# Minibinder variants against a Nitrososphaerota nitroreductase domain-containing protein

The target is a nitroreductase domain-containing protein from Nitrososphaerota.

Target sequence: MDVIDALKRRHMCRHFDPTPVEREKLKRLIYAATRAPSGGNQLVREIILVDEPQSVELLRSVVPSFLANSPAAFVICTDLERAAETMGRQGRDILSLLDAGAAAENIALEAVELGLGVSFVRSSTESAVREALGIPSRYRVDIIVGIGYMAKERPPPLKGQKPIIHHNRFGETWIG

Starting binder sequence: GEEERRQLAKAIVSDPRYMVRRARELLAAGNKEVLYLLLAINEKVAKEFLAENPGFAREAREILRQVRETRRKANQ

This is the structural model for those sequences.
């Protein structure tokens, strides 16, 4: 599958088949996440795979915005102490969030190739998620990615939005 | 606009009423394992839910104490 085909097909899924995701596919998704940018290295970004049914249900029970019924989820975290040491305060507070977003999008693109759907949860009860998963206070919960086989409904058609593009300076038109 | 939407998102994410509603759903579904874990996470939610369900509360208090102790040890 070409990257452009994956980009065209990627979408947020609301309804998932309860079929567990195979270990081999989960490994590929984890690899995709590790290939995202990391200031310093991947040591500041840590990923929790949540695929036990009770654990997924608990996670969904503390995260109101986790509306999808995926059988699994990745919880992407940043070690804020290590990030501050290796990347400084701006790296800890801003750059690591950008990197976590890139990791989540890499998962989403690889999921398309694997015949899987994803659901991003970008607003979360960080303290409640920490309690549910035993995450130490030094970690920030950056994003939750629900993952699974899509329900047998037809996917929506591929759509593009016309971007607002400025050329060289804000307000200058680009005819691309 | 944006600040209002941001504040609403924070309220939804931190809303203990959501967790109490989830507790009701878990009890109705018979999923006591997840229910006790959810109640162990937040004592205010647990107190509110048990007050609403007094027939359940007597049995649940000892189980919750044990679950909280187990989770506390696991986090150390």
């Amino acid at each position: 599958m070409d990257v452009i085909d994956a980009l065209k097909r990627r979408h947020m899924c609301r309804h998932f088949d309860p079929t567990p995701v195979e270990r081999e596919k989960l490994k590929r998704l984890i690899y995709a996440a590790t290939r995202a940018p990391s200031g310093g290295n991947q040591l500041v970004r840590e990923i929790i795979l949540v695929d036990e049914p009770q654990s997924v249900e608990l996670l969904r029970s503390v995260v109101p915005s986790f509306l999808a019924n995926s059988p699994a989820a990745f919880v992407i975290c940043t070690d804020l102490e290590r990030a501050a040491e290796t990347m400084g305060r701006q790296g800890r507070d801003i750059l690591s969030l950008l990197d976590a977003g890139a990791a989540a999008e890499n998962i989403a693109l690889e999921a398309v190739e694997l015949g899987l759907g994803v659901s991003f949860v970008r607003s979360s009860t960080e303290s409640a998620v920490r309690e549910a998963l035993g995450i130490p206070s030094r970690y920030r919960v950056d994003i939750i990615v629900g993952i699974g086989y899509m329900a047998k409904e037809r996917p929506p058609p591929l759509k593009g939005q016309k971007p607002i593009i400025h050329h060289n300076r804000f307000g200058e038109t680009w005819i691309g | 606009g944006e600040e209002e939407r941001r504040q609403l998102a924070k309220a939804i994410v931190s809303d203990p009423r959501y967790m109490v509603r989830r507790a009701r759903e878990l009890l109705a579904a018979g999923n006591k394992e997840v229910l006790y874990l959810l109640l162990a996470i937040n004592e205010k939610v647990a107190k509110e839910f048990l007050a609403e369900n007094p027939g359940f509360a007597r049995e649940a208090r000892e189980i919750l104490r044990q679950v909280r102790e187990t989770r506390r040890k696991a986090n150390q």

All structures and binding outcomes described here are computed, not measured.

## The central contacts of helices 1 and 2

The first variant combines M19H, L37E and L38P. In the starting design, which is the initial running best, binder M19 lies against target V62, L37 against target L58, and L38 against target S61. With these mutations, the predicted association with the target seems to deteriorate. The variant cannot be placed reliably on the target. Proline may disrupt helix 2, but its effect is not separable from the others.

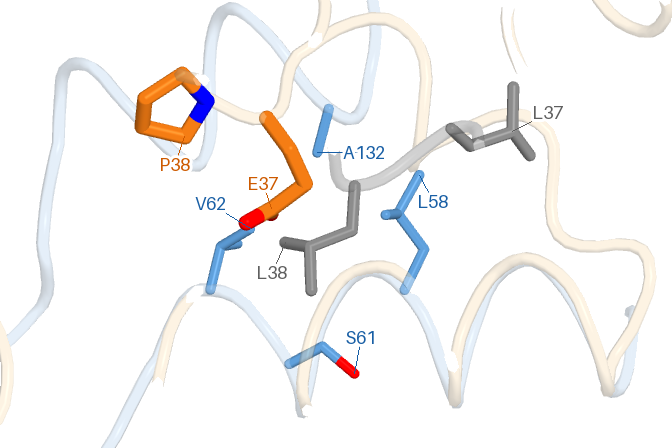
L38P and L37E are overlaid on the earlier pose near target L58, S61 and V62, with old side chains gray, new ones orange and target residues blue. Throughout, dashed lines are the polar contacts of just the one model drawn; only those that persist from model to model count as bonds in the text.

I41M replaces a helix 2 residue that touches target L58, E131 and A132. This binder is expected to bind less avidly than the running best. Its position on the target is uncertain; flexible methionine may fill this site less snugly than branched isoleucine.

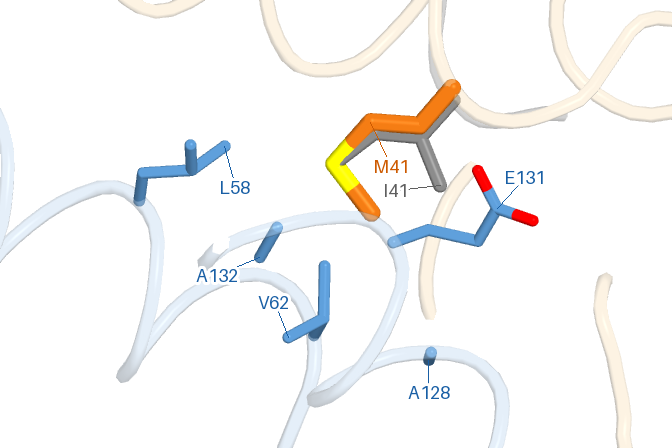
I41M is overlaid on the earlier pose near target L58, E131 and A132.

R22E reverses the charge of a helix 1 residue that forms a salt bridge with target E57 and a hydrogen bond with target S61. The variant's predicted affinity is lower than that of the running best. No dependable binding mode emerges, plausibly because glutamate would repel E57.

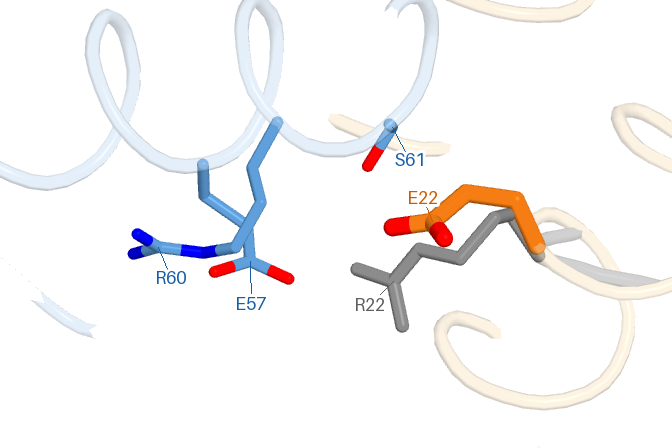
R22E is overlaid on the earlier pose near target E57, R60 and S61.

V13I, N31T and L38Q come together. Binder V13 touches target S124 and T125, with a backbone hydrogen bond to the latter; the loop residue N31 grazes target E57, and L38 meets target S61. With this set, the modelled association seems to weaken. The complex is too uncertain to suggest which mutation matters.

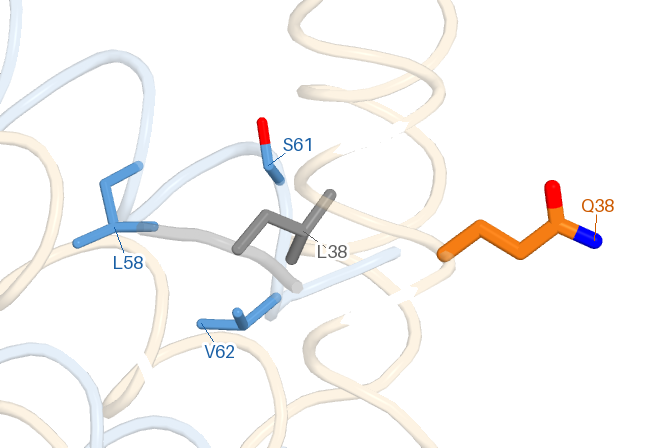
L38Q is overlaid on the earlier pose near target L58, S61 and V62.

The next variant carries M19R, E33T and R71V. Binder M19 touches target V62, E33 hydrogen-bonds to target Q54, and R71, in helix 3, hydrogen-bonds to the backbone of target E131. This binder should, by prediction, bind less avidly than the running best. It has no well-defined placement. A charge beside nonpolar V62 and the loss of hydrogen bonds are both possible causes.

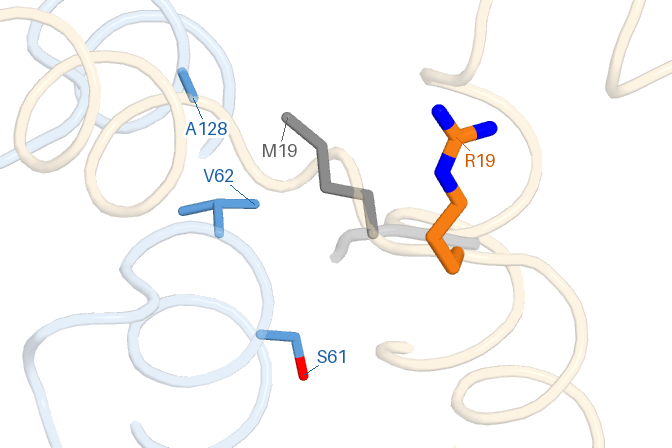
M19R is overlaid on the earlier pose near target S61, V62 and A128.

## Helix 1 and the neighboring target loops

V13I now appears alone, lengthening the side chain next to target S124 and T125. Its computed affinity falls below that of the running best. The binding mode is unresolved, though the extra methyl group might crowd this target loop.

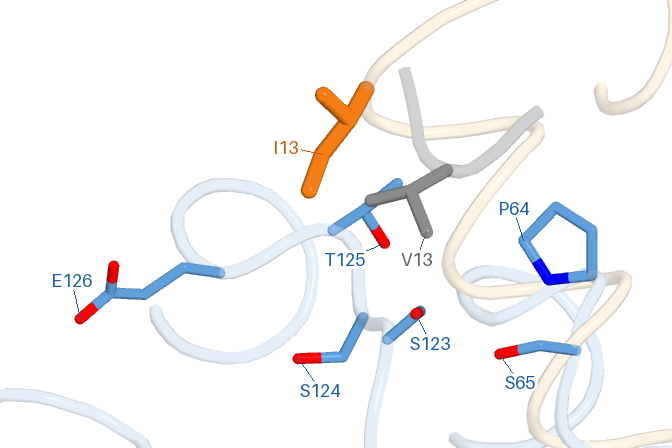
V13I is overlaid on the earlier pose near target P64, S124 and T125.

R22F, N31Q and R71K alter the binder residues that contact target E57 and S61, brush target E57, and bond to the target E131 backbone, respectively. With them, the predicted association seems to deteriorate. No trustworthy complex results. Phenylalanine cannot form a salt bridge with E57, which may contribute.

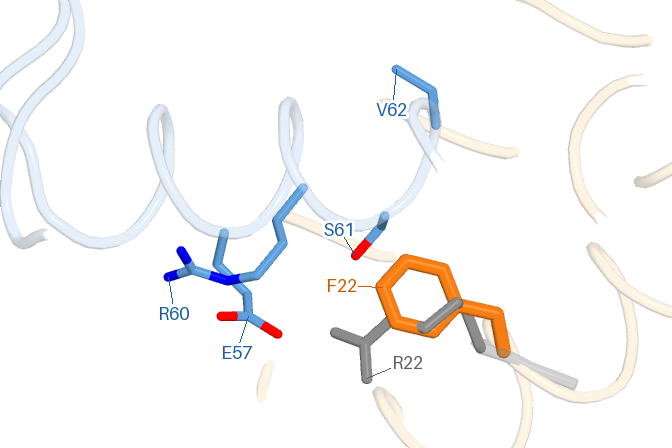
R22F is overlaid on the earlier pose near target E57 and S61.

Y18F removes the hydroxyl from a binder residue that hydrogen-bonds to the backbone of target R60 and rests on target S61, V63 and P64. The mutant is expected to bind less avidly than the running best. Its placement is unreliable, but since the ring remains, the missing hydrogen bond is the likely cause.

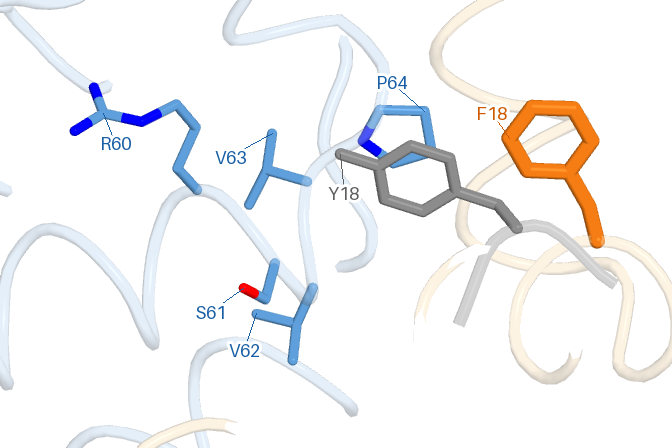
Y18F is overlaid on the earlier pose near target R60, S61, V63 and P64.

## The surface around target E57, L58 and S61

L38I, in helix 2, moves the branch point of the side chain that meets target S61. Predicted affinity is lower than for the running best. The variant finds no clear position, and its altered shape may fit S61 less well.

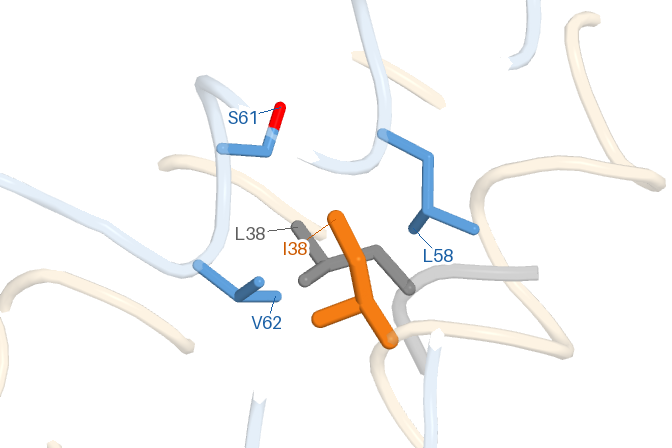
L38I is shown near target L58, S61 and V62.

L37K puts a positive charge where the binder's leucine touches target L58. With L37K, the predicted association seems to improve greatly, and this variant becomes the running best. K37 still touches L58, probably through its aliphatic stem. Binder D15 gains contact and a hydrogen bond with target T125, and M19 reaches target A128, while R71 loses its bond to the target E131 backbone. These distant changes suggest that the binder settles differently, although the contacts of K37 do not explain why.

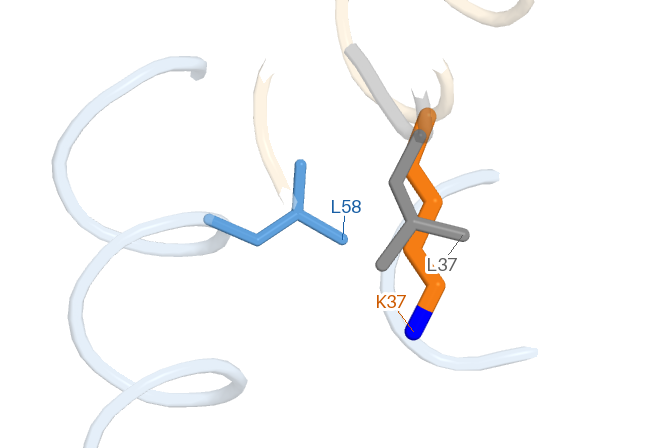
L37K is shown beside target L58.

On this background, L26I changes a helix 1 residue lying against target E57. The binder is expected to bind far less avidly than the running best. It can no longer be positioned with confidence; branching nearer the backbone may disturb the helix or its fit against E57.

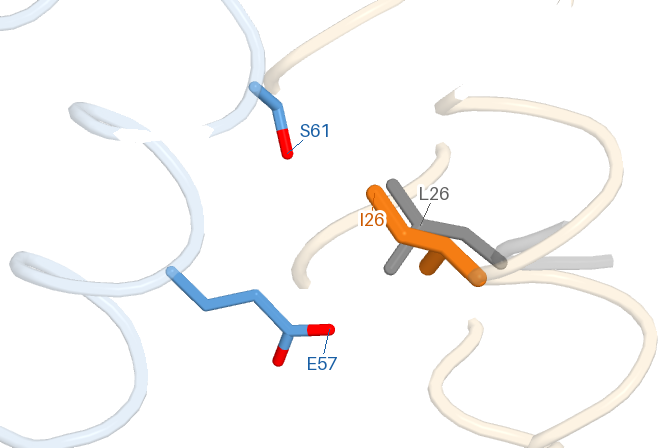
L26I is shown near target E57 and S61.

V34L enlarges a helix 2 residue that touches target Q54, E57 and L58. The variant's modelled affinity is lower than that of the running best. L34 keeps E57 and L58 but loses Q54, and binder L26 loses E57, suggesting that leucine is too bulky here.

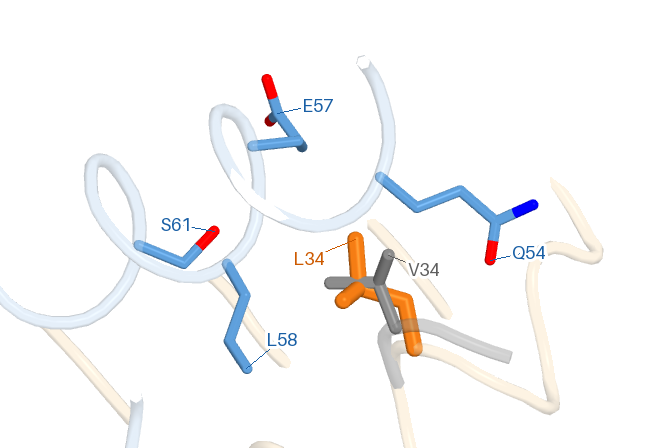
V34L is shown near target Q54, E57 and L58.

K37A, E43D and A46V all lie in helix 2, and of the old residues only K37 steadily touches the target, at L58. With these mutations, the computed association seems to deteriorate sharply. A37 still touches L58, and D43 and V46 make no lasting contact, but binder D15 loses a hydrogen bond to target T125. Removing the lysine may reverse its earlier benefit, though this variant does not isolate it.

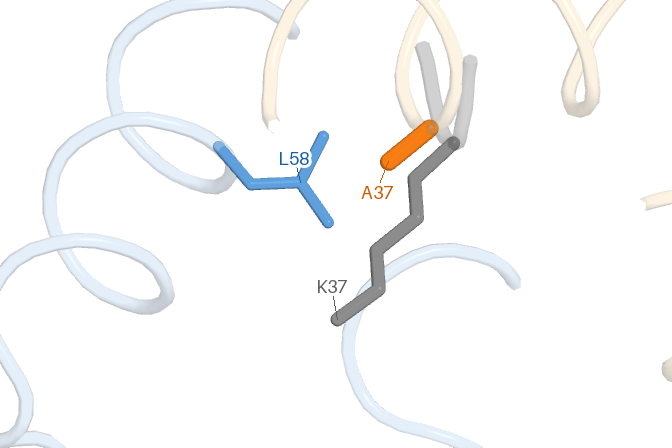
K37A is shown beside target L58.

R22K, L38I and K44E are combined. Binder R22 pairs with target E57 and bonds to target S61, L38 touches S61, and K44 forms a salt bridge with target E131. This binder is predicted to bind far less avidly than the running best. K22 keeps its salt bridge but loses the S61 hydrogen bond, I38 only skims the target, and E44 disengages, probably repelled by E131. Binder D15 loses target P64 and a bond to T125, and M19 loses target V62. A new salt bridge from binder R71 to E131 apparently cannot compensate.

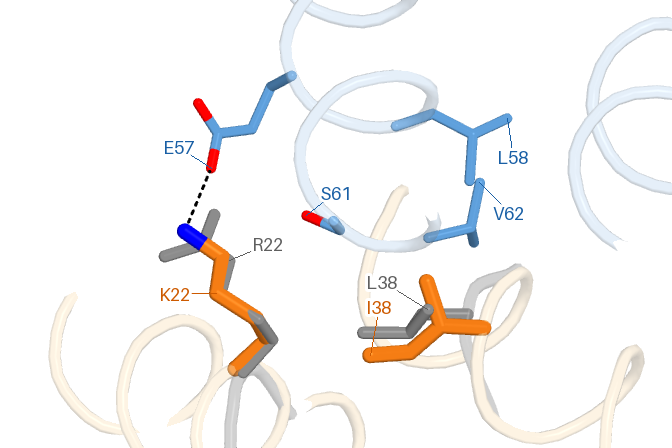
R22K and L38I are shown near target E57, L58, S61 and V62.

## The rim and the target helix spanning S127 to A132

E48D shortens a helix 2 residue that only brushes target S127. Predicted affinity is about the same as that of the running best, and the mutation is not carried forward. D48 makes no persistent contact, so the original one probably contributes little.

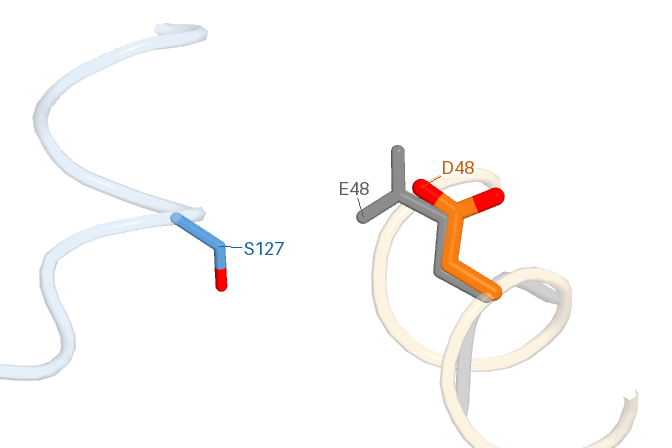
E48D is shown near target S127.

P16F, in helix 1, accompanies K32Y and A46V, in helix 2; none of the old residues steadily contacts the target. With all three, the modelled association seems to improve greatly, giving a new running best. F16 grazes target T125, while Y32 and V46 make no lasting contact. Binder V45 gains target S127, and I41 loses target V62. These small changes do not account for the gain, which may reflect a shift in the binder's helices. No single mutation can be credited, and A46V has also appeared in a much weaker predicted binder.

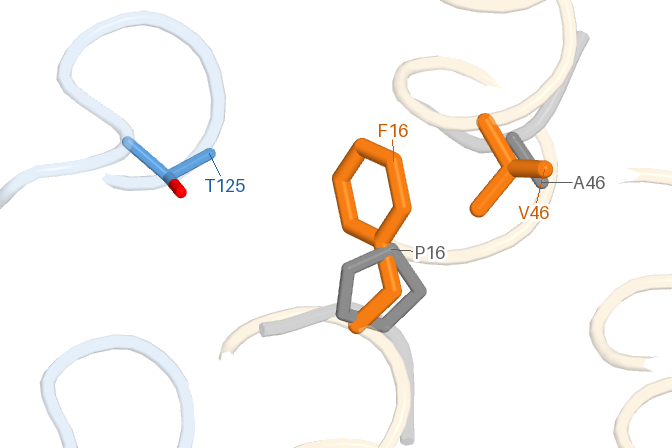
P16F and A46V are shown with target T125.

M19R, E33L and K44R are then added. Binder M19 touches target V62 and A128, E33 grazes target Q54, and K44 pairs with target E131. The resulting binder is expected to bind far less avidly than the running best. R19 keeps V62 and bonds to its backbone but loses A128; L33 rests on Q54, R44 retains the salt bridge, and binder I41 regains V62. However, binder D15 loses its hydrogen bond to the target T125 backbone, and N31 its bond to target Q54. Arginine may suit the nonpolar patch poorly, although position 19 is never varied alone.

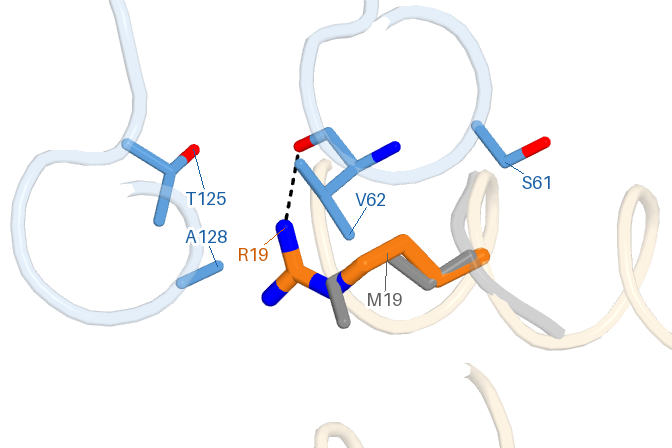
M19R is shown near target V62, T125 and A128.

## What the target wants from a binder

The best design overall carries L37K, P16F, K32Y and A46V. It is predicted to bind far better than the starting design, with a confidently modelled interface.

Final binder sequence: GEEERRQLAKAIVSDFRYMVRRARELLAAGNYEVLYKLLAINEKVVKEFLAENPGFAREAREILRQVRETRRKANQ

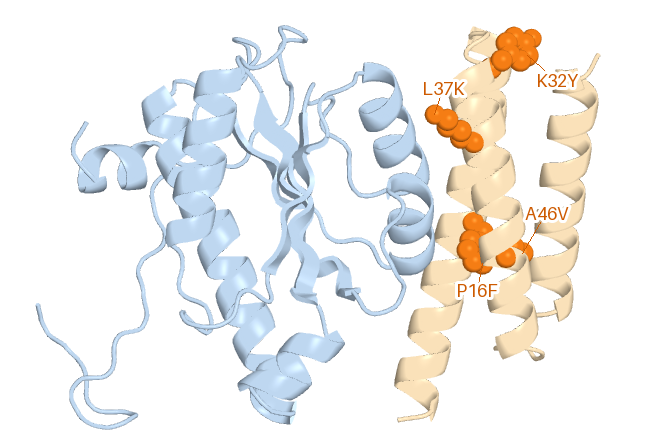
The final complex is shown with the target pale blue, the binder pale orange and side chains that differ from the start as orange spheres.

The predictions favor closely fitted nonpolar side chains over the target's E57–V62 stretch and A128–A132: binder M19, L26, V34, L38 and I41. Even conservative replacements are disfavored at 26, 34, 38 and 41, as at V13. At position 37, beside target L58, lysine is strongly preferred to leucine.

Around this core, the predictions favor polar anchors: Y18 with its hydroxyl on the target R60 backbone, R22 engaging target E57 and S61, and a positive residue at 44 facing target E131. Binder N31 bonds to target Q54, and D15 to target T125. The D15 interaction appears with L37K and is diminished in several much weaker predicted binders, although D15 itself is never mutated.

At the rim, F16, Y32 and V46 are favored as a set, and position 48 accepts either acidic residue when tested, though E48 ends up near the like charge of target E131. The predictions argue against acidic residues facing target E57 or E131, extra bulk at 13 or 34, and loss of the Y18 hydroxyl. Less directly, they also disfavor arginine at 19 and proline at 38.